# Designing an antibody Fv against Pcc1

The target was the KEOPS complex subunit Pcc1 from Sulfolobaceae.

Target sequence: MNITVEITYDTNYAKEISNSINVDNIDIPKGMNIDISHKENKIIIKISMEITEPRNVLTLRNTVDEILQHISTIEKTLTKLSP

Starting Fv, with VH and VL each numbered sequentially: VH: QVQLQQSGPRLVRPSQTLSLTCAISGDSVSNSDEAWSWIRQSPSRGLEWLGRTYYRSSWRNDYAVSVKSRITVNPDTSRNQFTLQLNSVTPEDTALYYCARIAGAPSSFLIDYWGQGTLVTVSS VL: QSALTQPASVSGSPGQSITISCTGTSSDVFGGDLVTWYQQHPDKAPKVLLYYVSKRASGVSSRFSGSKSGNTASLTISGLQAEDQADYHCSSRASKRSGVFGGGTKLTVL

Co-folded model of the target and the binder:
């Protein structure tokens, strides 16, 4: 069984953040696919995972939370450094 | 107005542990948006990132592969500082050591503040 | 190999433009646009000039500009001035949670 989550995040730094998060996803958990892209001022995150045991849902949730935390941290940093 | 002030010995004998301290003002070592890092500089290897510590739900560390077996970077929240310990040093560890703040860790490697530098010589 | 390659030295005359290159061996690192440039004057710590390829740090002159194409990032200094004589370092992420610097470039203003 596959579960897919799609998240849209509004930010003025969509390109910078999506490019940074794509590099961070090199070590993806087995059975998970992550696609992070941007369009205009939106980051589009698509995460799919094969669910073979209940623990896999927890892995999916934790990965989503980690990605959102990375996005927020980068956004704060770019806002602080902006002229 | 973040400032990083380094302290520690300038001469270390081979096989001993190099220990340096970096005191932070104008920010908190537990600020979860940042990481606290050590970098060194030598004529033969240039700038080398060594490792960092940061708080993300718990304290975490990232270390360069080249020193991973010998390095420890620790926060001290009560004194608002962080430390470097590098075990089993050799003359190849002679370098100018910097502490630094990495903005936007762990996703970033942007160093926005540097300490003053401490030249450490490893010699008999 | 995650090392970043810079020319050892570059020189130029006042008023000219010069470019310093930084070439990575892995497209994954530079594909994230996480390229930072530092300026280091003698006996001083480095300070950030550019981050995310082309964004200028606060107080940095518009004479400094950055770009990236493939695995190569470039720092361009226009209207070269005597105080630009310094070492210049590029950096990026080497892997998921580790960083790397280029070997550094000594800029001489003639």
């Amino acid at each position: 069984m596959n579960i897919t989550v799609e998240i849209t995040y509004d930010t003025n730094y969509a390109k910078e953040i999506s490019n940074s998060i794509n590099v961070d996803n090199i070590d993806i958990p087995k059975g998970m696919n992550i696609d992070i892209s941007h369009k205009e001022n939106k980051i589009i995150i698509k995460i799919s995972m094969e669910i073979t045991e209940p623990r896999n849902v927890l892995t999916l949730r934790n990965t989503v939370d980690e990605i959102l935390q990375h996005i927020s941290t980068i956004e704060k940093t770019l806002t602080k450094l902006s002229p | 107005q973040v400032q990083l002030q380094q302290s520690g010995p300038r001469l270390v004998r081979p096989s001993q542990t190099l220990s340096l301290t970096c005191a932070i003002s104008g920010d908190s070592v537990s600020n979860s948006d940042e990481a606290w890092s050590w970098i060194r500089q030598s004529p033969s290897r240039g700038l080398e990132w060594l490792g960092r510590t940061y708080y993300r739900s718990s304290w975490r560390n990232d270390y360069a592969v080249s020193v991973k077996s010998r390095i420890t970077v620790n926060p001290d929240t009560s004194r608002n500082q962080f430390t470097l310990q590098l075990n089993s040093v050799t003359p190849e560890d002679t370098a100018l050591y910097y502490c630094a703040r990495i903005a936007g860790a762990p996703s970033s490697f942007l160093i926005d503040y540097w300490g003053q530098g401490t030249l450490v010589t490893v010699s008999s | 190999q995650s090392a970043l390659t810079q020319p050892a030295s570059v020189s130029g005359s006042p008023g000219q433009s010069i470019t310093i290159s930084c070439t990575g061996t892995s497209s994954d690192v530079f594909g994230g646009d996480l390229v930072t440039w530092y300026q280091q004057h003698p006996d001083k710590a480095p300070k950030v000039l550019l981050y995310y390829v082309s964004k200028r740090a606060s107080g940095v002159s518009s004479r400094f500009s950055g770009s990236k194409s493939g695995n190569t990032a470039s720092l361009t200094i226009s209207g070269l001035q005597a105080e630009d004589q310094a070492d210049y370092h590029c950096s990026s992420r080497a892997s998921k949670r580790s960083g790397v610097f280029g070997g550094g470039t000594k800029l001489t203003v003639l």

All structures and changes in binding described here were predicted by a computational model, and none was measured.

## The VL framework and CDR-H3

The first candidate carried Y51G in the VL framework, and it ranked better than the starting design. With VL Tyr51, the model could not place the Fv reliably on Pcc1. With glycine a pose emerged, in which this position just grazed target Leu81. Removing the aromatic ring may have given the Fv room to settle, although there were no dependable earlier contacts to compare. This candidate became the running best.

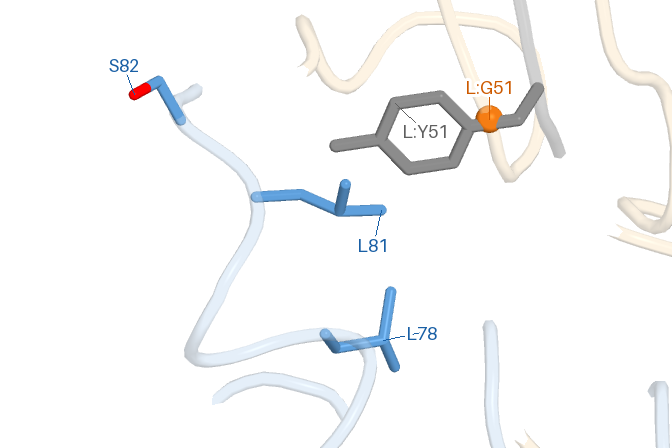
VL Y51G is shown near target Leu78, Leu81 and Ser82, with the old side chain in gray, the new residue in orange and the target residues in blue. Dashes in these pictures mark polar contacts in a single prediction; some don't hold up in repeat predictions, and the text doesn't count them.

VH S107A, in CDR-H3, scored level with the running best. Serine had packed against target Ile74, whereas alanine, lacking the hydroxyl, only brushed Ser20, Asn25 and Ile74 of the target. Elsewhere, VH Asp33 gained packing on target Thr73, and VL Arg93 gained a hydrogen bond to the backbone of target Ser20. These gains may have offset the looser local fit. Serine was retained.

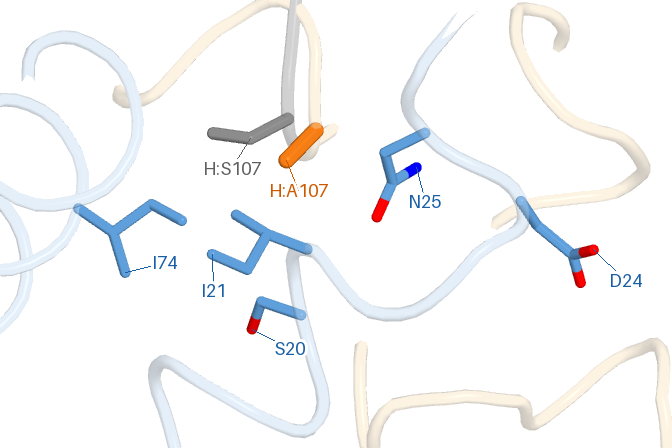
VH S107A is shown among target Ser20, Ile21, Asp24, Asn25 and Ile74.

Arginine at the same position, VH S107R, came out behind in the prediction. Where serine had rested against target Ile74, there was now no trustworthy pose to inspect. A long, charged side chain was probably hard to fit into a space that accepted serine or alanine, and the substitution was dropped.

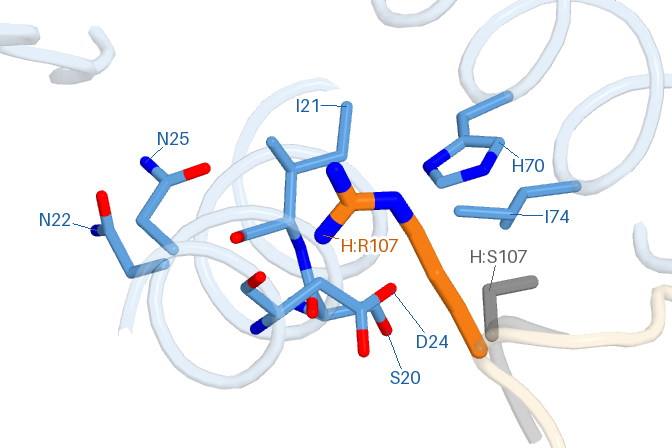
VH S107R is laid onto the earlier design's pose, near target residues including Asn22, Asp24, His70 and Ile74.

VH S107P also ranked worse than the running best. The serine contact with target Ile74 again gave way to an uncertain placement of the whole Fv. Proline is compact, but it restricts the backbone and removes an amide hydrogen, so this position seemed to need a suitable loop shape as well as a small side chain. VH Ser107 stayed.

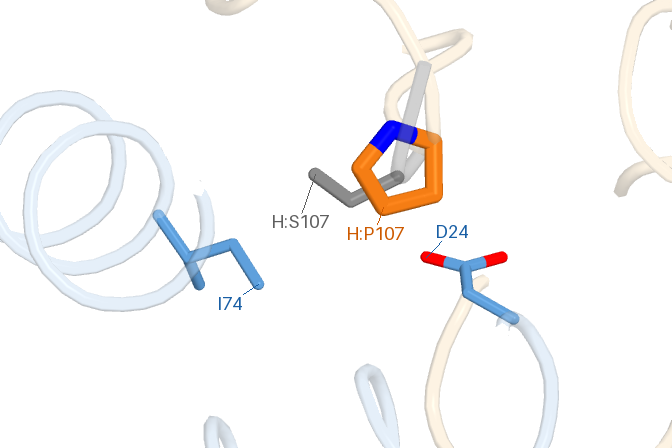
VH S107P appears beside target Asp24 and Ile74.

With VH G104R, earlier in CDR-H3, computed binding went down sharply. Glycine had made only glancing contact with target Thr73 and Thr77, and the arginine candidate could not be positioned with confidence. Light contact does not always mean spare room: a glycine may be what lets a loop lie close to a helix. Arginine was not kept.

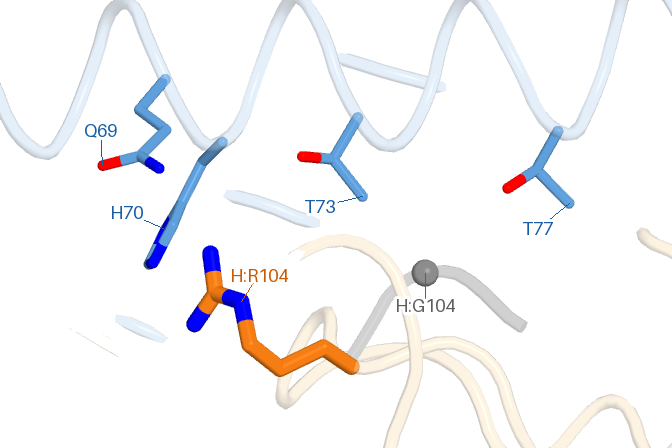
VH G104R is overlaid on the earlier design's pose, with target Gln69, His70, Thr73 and Thr77.

## Along the target helix from Glu66 toward the C-terminus

VH R56T, in CDR-H2, left the ranking essentially unchanged. Arginine had packed against target Gln69 and hydrogen-bonded to target Thr73, while the shorter threonine held no lasting contact. VL Asp33 also lost a hydrogen bond to target Asn19. In apparent compensation, VH Arg60 formed a salt bridge with target Asp27, and VL Arg93 bonded to the backbone of target Ser20. The running best stayed as it was.

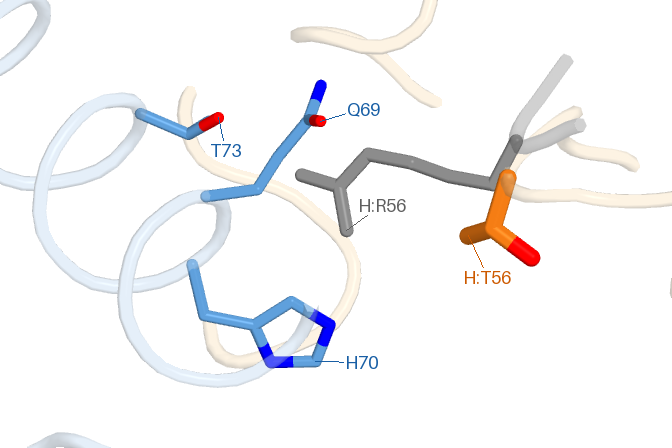
VH R56T is shown facing target Gln69, His70 and Thr73.

Back in CDR-H3, VH G104E scored far below the running best. The glycine's light touch on target Thr73 and Thr77 was replaced by an unresolved binding pose. Since long side chains of both charges had now fared badly, bulk or the loss of glycine's backbone freedom was a likelier cause than charge. Glycine was retained.

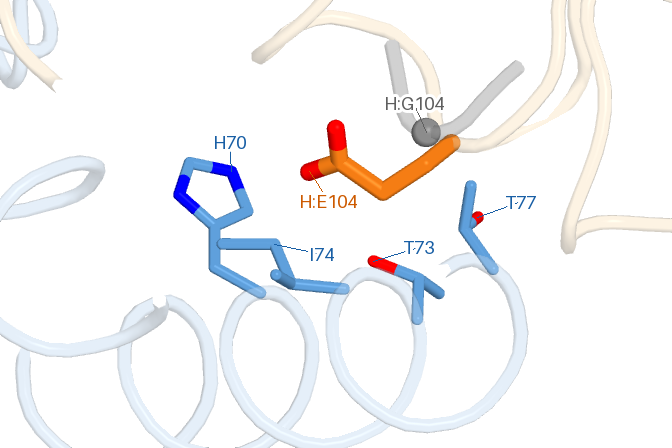
VH G104E is drawn with target His70, Thr73, Ile74 and Thr77.

The candidate with VH R56L came out about even. Leucine could not reproduce arginine's hydrogen bond to target Thr73, but it kept the packing on target Gln69 and also lay against target Glu66. Nonpolar contact with the carbon stems of those side chains plausibly made up for the missing bond. Leucine was not carried forward.

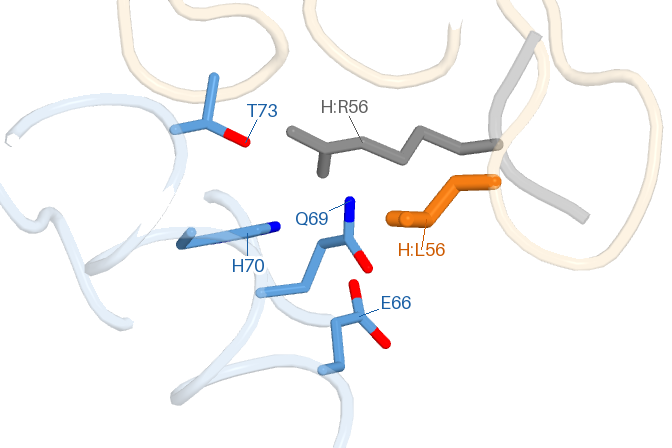
VH R56L is shown with target Glu66, Gln69, His70 and Thr73.

In CDR-H1, VH D33Q made no appreciable difference to computed binding. Aspartate had formed a hydrogen bond with target Thr73 and a salt bridge with target Lys76, and the neutral glutamine simply packed against both. VL Arg93 meanwhile gained a hydrogen bond to the backbone of target Ser20. Either the exposed charge pair contributed little or the new contacts replaced it. Aspartate remained.

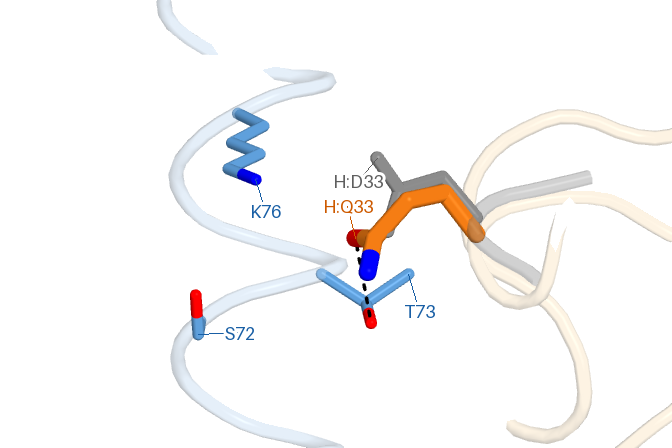
VH D33Q appears next to target Ser72, Thr73 and Lys76.

VL R56I, in CDR-L2, ranked alongside the running best. Both arginine and isoleucine made a backbone-to-backbone hydrogen bond with target Ser82, which probably explained why such different side chains were interchangeable. Farther away, VH Ser107 gained a hydrogen bond to target Asp24, and VL Leu34 lost its packing on target Ser20. The substitution was set aside.

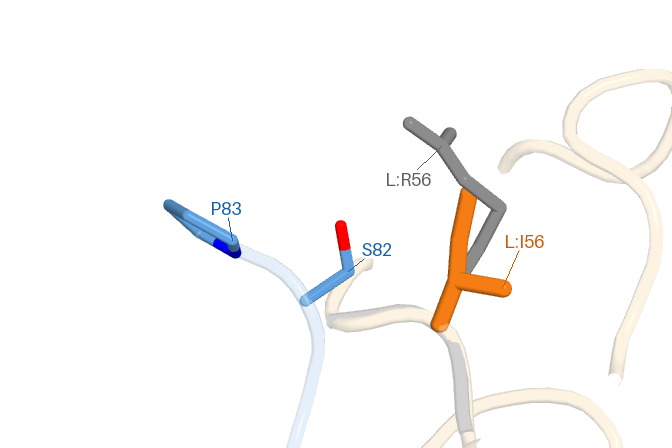
VL R56I is shown beside target Ser82 and Pro83.

VH R56K, in CDR-H2, was predicted to strengthen binding. Lysine preserved the hydrogen bond to target Thr73 but gave up arginine's packing on target Gln69. New packing appeared between VH Asp33 and target Thr73, and between VH Pro106 and target Asn25.

Threonine and leucine had shown that the hydrogen bond could be lost without a net penalty, so the bond alone was not the explanation. Lysine may have combined that bond with a slimmer tip than arginine's, letting neighboring loops settle closer. It joined VL Y51G in the running best.

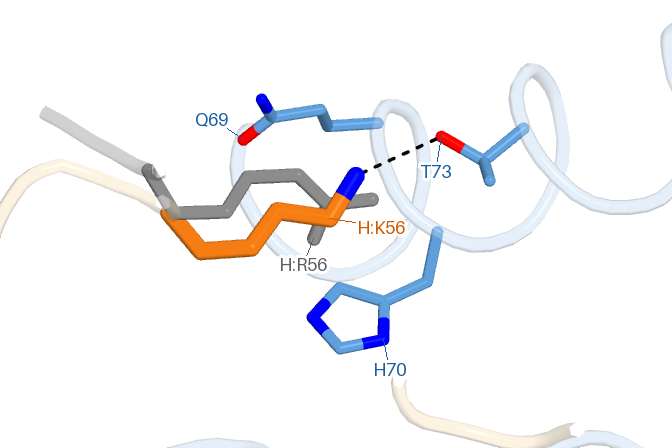
VH R56K is drawn against target Gln69, His70 and Thr73.

## CDR-L1 beside target Asn19

Computed binding went down with VL D33N, in CDR-L1. Aspartate had only skimmed target Asn19 in the running best, and asparagine formed a hydrogen bond to that residue's backbone, as its amide group is equipped to do. However, VL Lys55 stopped packing against target Glu16. That loss, or the removal of the negative charge, may have outweighed the new bond. Aspartate was kept.

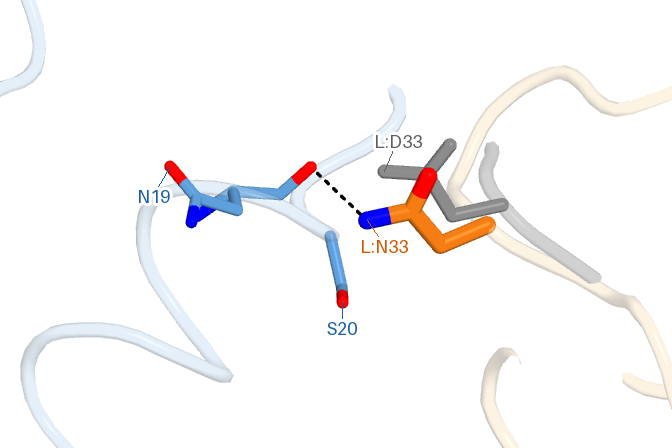
VL D33N is shown near target Asn19 and Ser20, with the old binder laid onto the new pose.

The neighboring substitution VL G32S scored about the same as the running best. Glycine's backbone had hydrogen-bonded to the backbone of target Asn19, whereas serine made only faint contact there. VH Lys56 picked up packing on target Gln69, perhaps balancing the loss. Serine was not adopted.

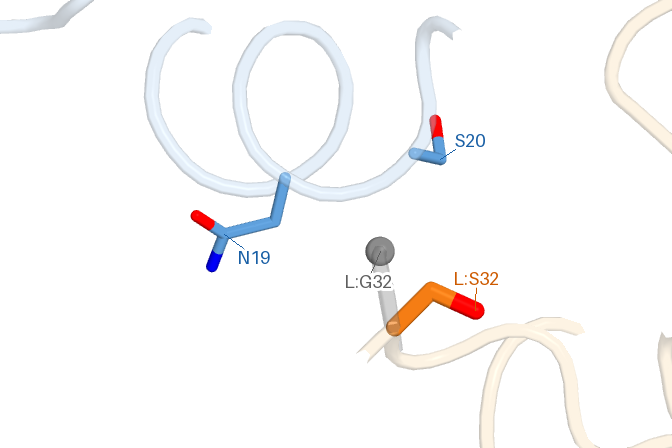
VL G32S appears alongside target Asn19 and Ser20.

## CDR-H3 and the surrounding VH and VL surfaces

VH S108T, in CDR-H3, came out ahead in the prediction. Neither serine nor threonine made a persistent contact with Pcc1, so direct contacts did not explain the result. Elsewhere, VL Tyr52 gained packing on target Glu16 and a hydrogen bond to target Ser20, and VH Lys56 gained packing on target Gln69. The backbone bond between VL Gly32 and target Asn19 was lost.

Threonine's branched side chain may have steadied the loop or adjusted how the two domains sat together. The substitution entered the running best with VL Y51G and VH R56K.

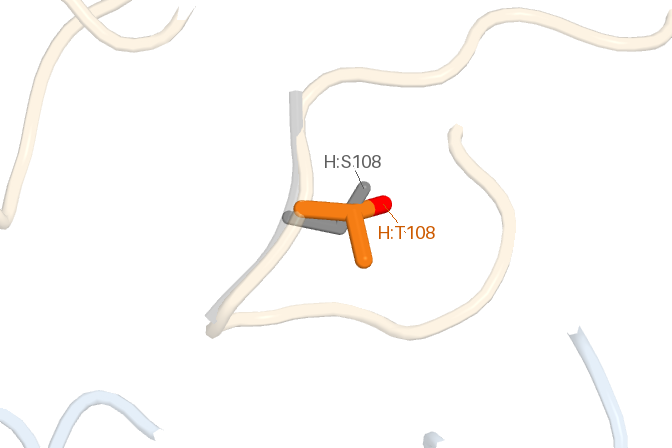
VH S108T is shown alone, with no target residue close enough to be drawn.

VL G51Y restored the original framework tyrosine and was predicted to weaken binding. Glycine had scarcely reached target Leu81, while tyrosine packed against target Leu78 and Leu81 and hydrogen-bonded to the latter's backbone. Across the interface, however, VH Lys56 lost its packing on target His70. VH Arg60 lost both its bond to the backbone of target Asn25 and its salt bridge with target Glu66.

The ring seemed to win local contacts at the expense of the fit of CDR-H2, consistent with the earlier preference for glycine. VL Gly51 stayed.

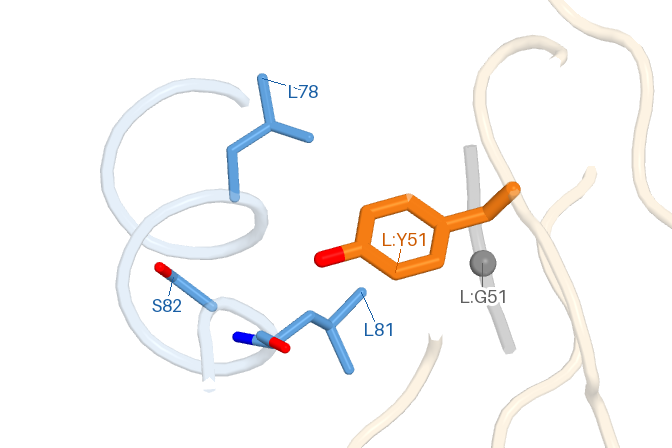
VL G51Y is drawn with target Leu78, Leu81 and Ser82.

The CDR-H3 candidate VH P106L ranked far worse than the running best. Proline had nestled against target Asn25 and His70, but leucine found no stable contact and the pose shifted. VH Asp33 lost its hydrogen bond and packing with target Thr73, and VH Lys56 came away from target Gln69, although VH Ser107 gained a hydrogen bond to target His70. Proline's ring probably supplied both a packing surface and a loop shape that leucine could not reproduce. Proline was retained.

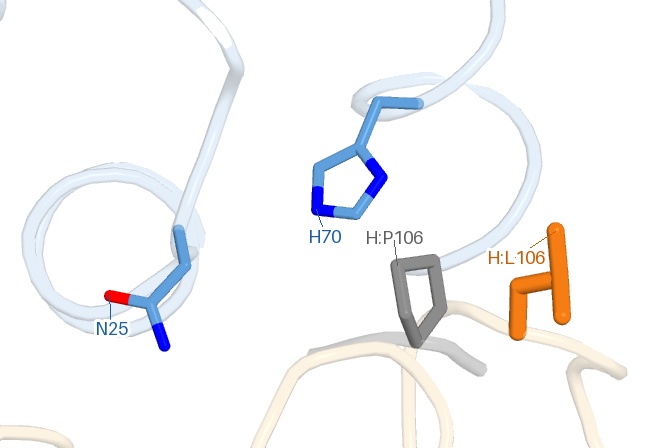
VH P106L is shown with target Asn25 and His70.

VL G32S was tried again, now with VH Thr108 present, and computed binding held steady. In this background glycine only brushed target Asn19 and Ser20, and serine did the same. The added hydroxyl apparently found nothing useful to do, and the running best was unchanged.

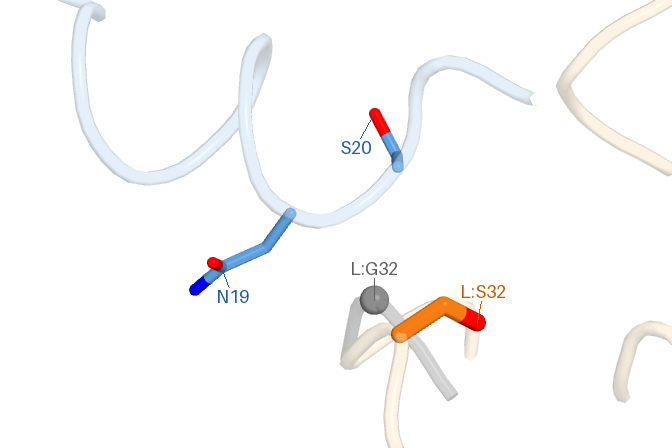
VL G32S is drawn near target Asn19 and Ser20.

VH Y54F, in CDR-H2, scored on a par with the running best. Both aromatic rings made only marginal contact with target Asn25, suggesting that the tyrosine hydroxyl contributed little. VL Arg97 lost a hydrogen bond to the backbone of target Asp24, with no evident net cost. Tyrosine was kept.

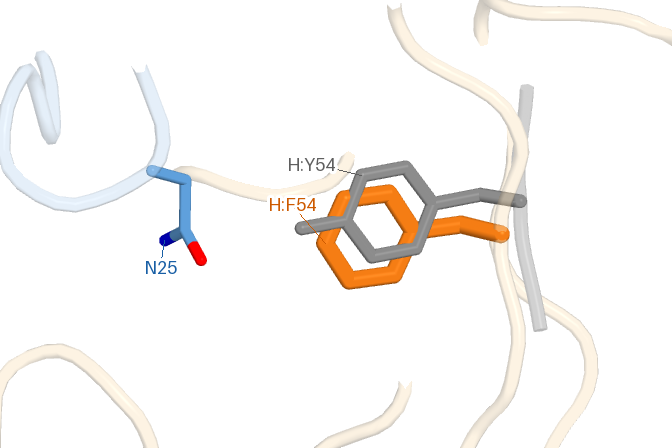
VH Y54F appears beside target Asn25.

## The interface as a whole

The best design overall combined VL Y51G, VH R56K and VH S108T. It ranked far better than the starting design, and its interface was predicted with moderate confidence.

Final Fv: VH: QVQLQQSGPRLVRPSQTLSLTCAISGDSVSNSDEAWSWIRQSPSRGLEWLGRTYYKSSWRNDYAVSVKSRITVNPDTSRNQFTLQLNSVTPEDTALYYCARIAGAPSTFLIDYWGQGTLVTVSS VL: QSALTQPASVSGSPGQSITISCTGTSSDVFGGDLVTWYQQHPDKAPKVLLGYVSKRASGVSSRFSGSKSGNTASLTISGLQAEDQADYHCSSRASKRSGVFGGGTKLTVL

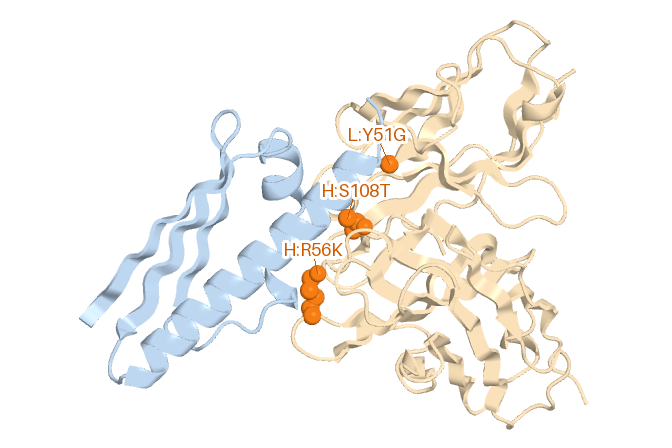
The whole final complex is shown with the target in pale blue, the binder in pale orange and the side chains that differ from the start as orange spheres.

The predictions favored a compact CDR-H3 lying close to Pcc1. VH Gly104 bonded through its backbone to target Thr77, and VH Pro106 packed against target Asn25 and His70. The small VH Ser107 rested on target Ile74 and bonded to the backbone of target Asn22. Threonine was preferred to serine at VH 108, apparently for an indirect reason.

Around this loop, the modelled interface paired polar side chains with polar partners. VH Lys56, the best of the four residues compared there, packed on target Gln69 and His70 and bonded to target Thr73. Salt bridges linked VH Asp33, Glu34 and Arg60 to target Lys76, Lys80 and Glu66 respectively, although VH Arg101 left a like charge near target Lys80. VL Tyr52 and Lys55 covered target Glu16 and Leu78, and VL Lys96 paired with target Asp24. Most of these residues were never substituted, so their individual worth remained untested.

The predictions disfavored long charged side chains at VH 104, leucine at VH 106, arginine or proline at VH 107, asparagine at VL 33 and tyrosine at VL 51, even though the last two added local contacts. They favored keeping the glycine, proline and small side chain of CDR-H3 against the target, supported by lysine at VH 56, threonine at VH 108 and glycine at VL 51.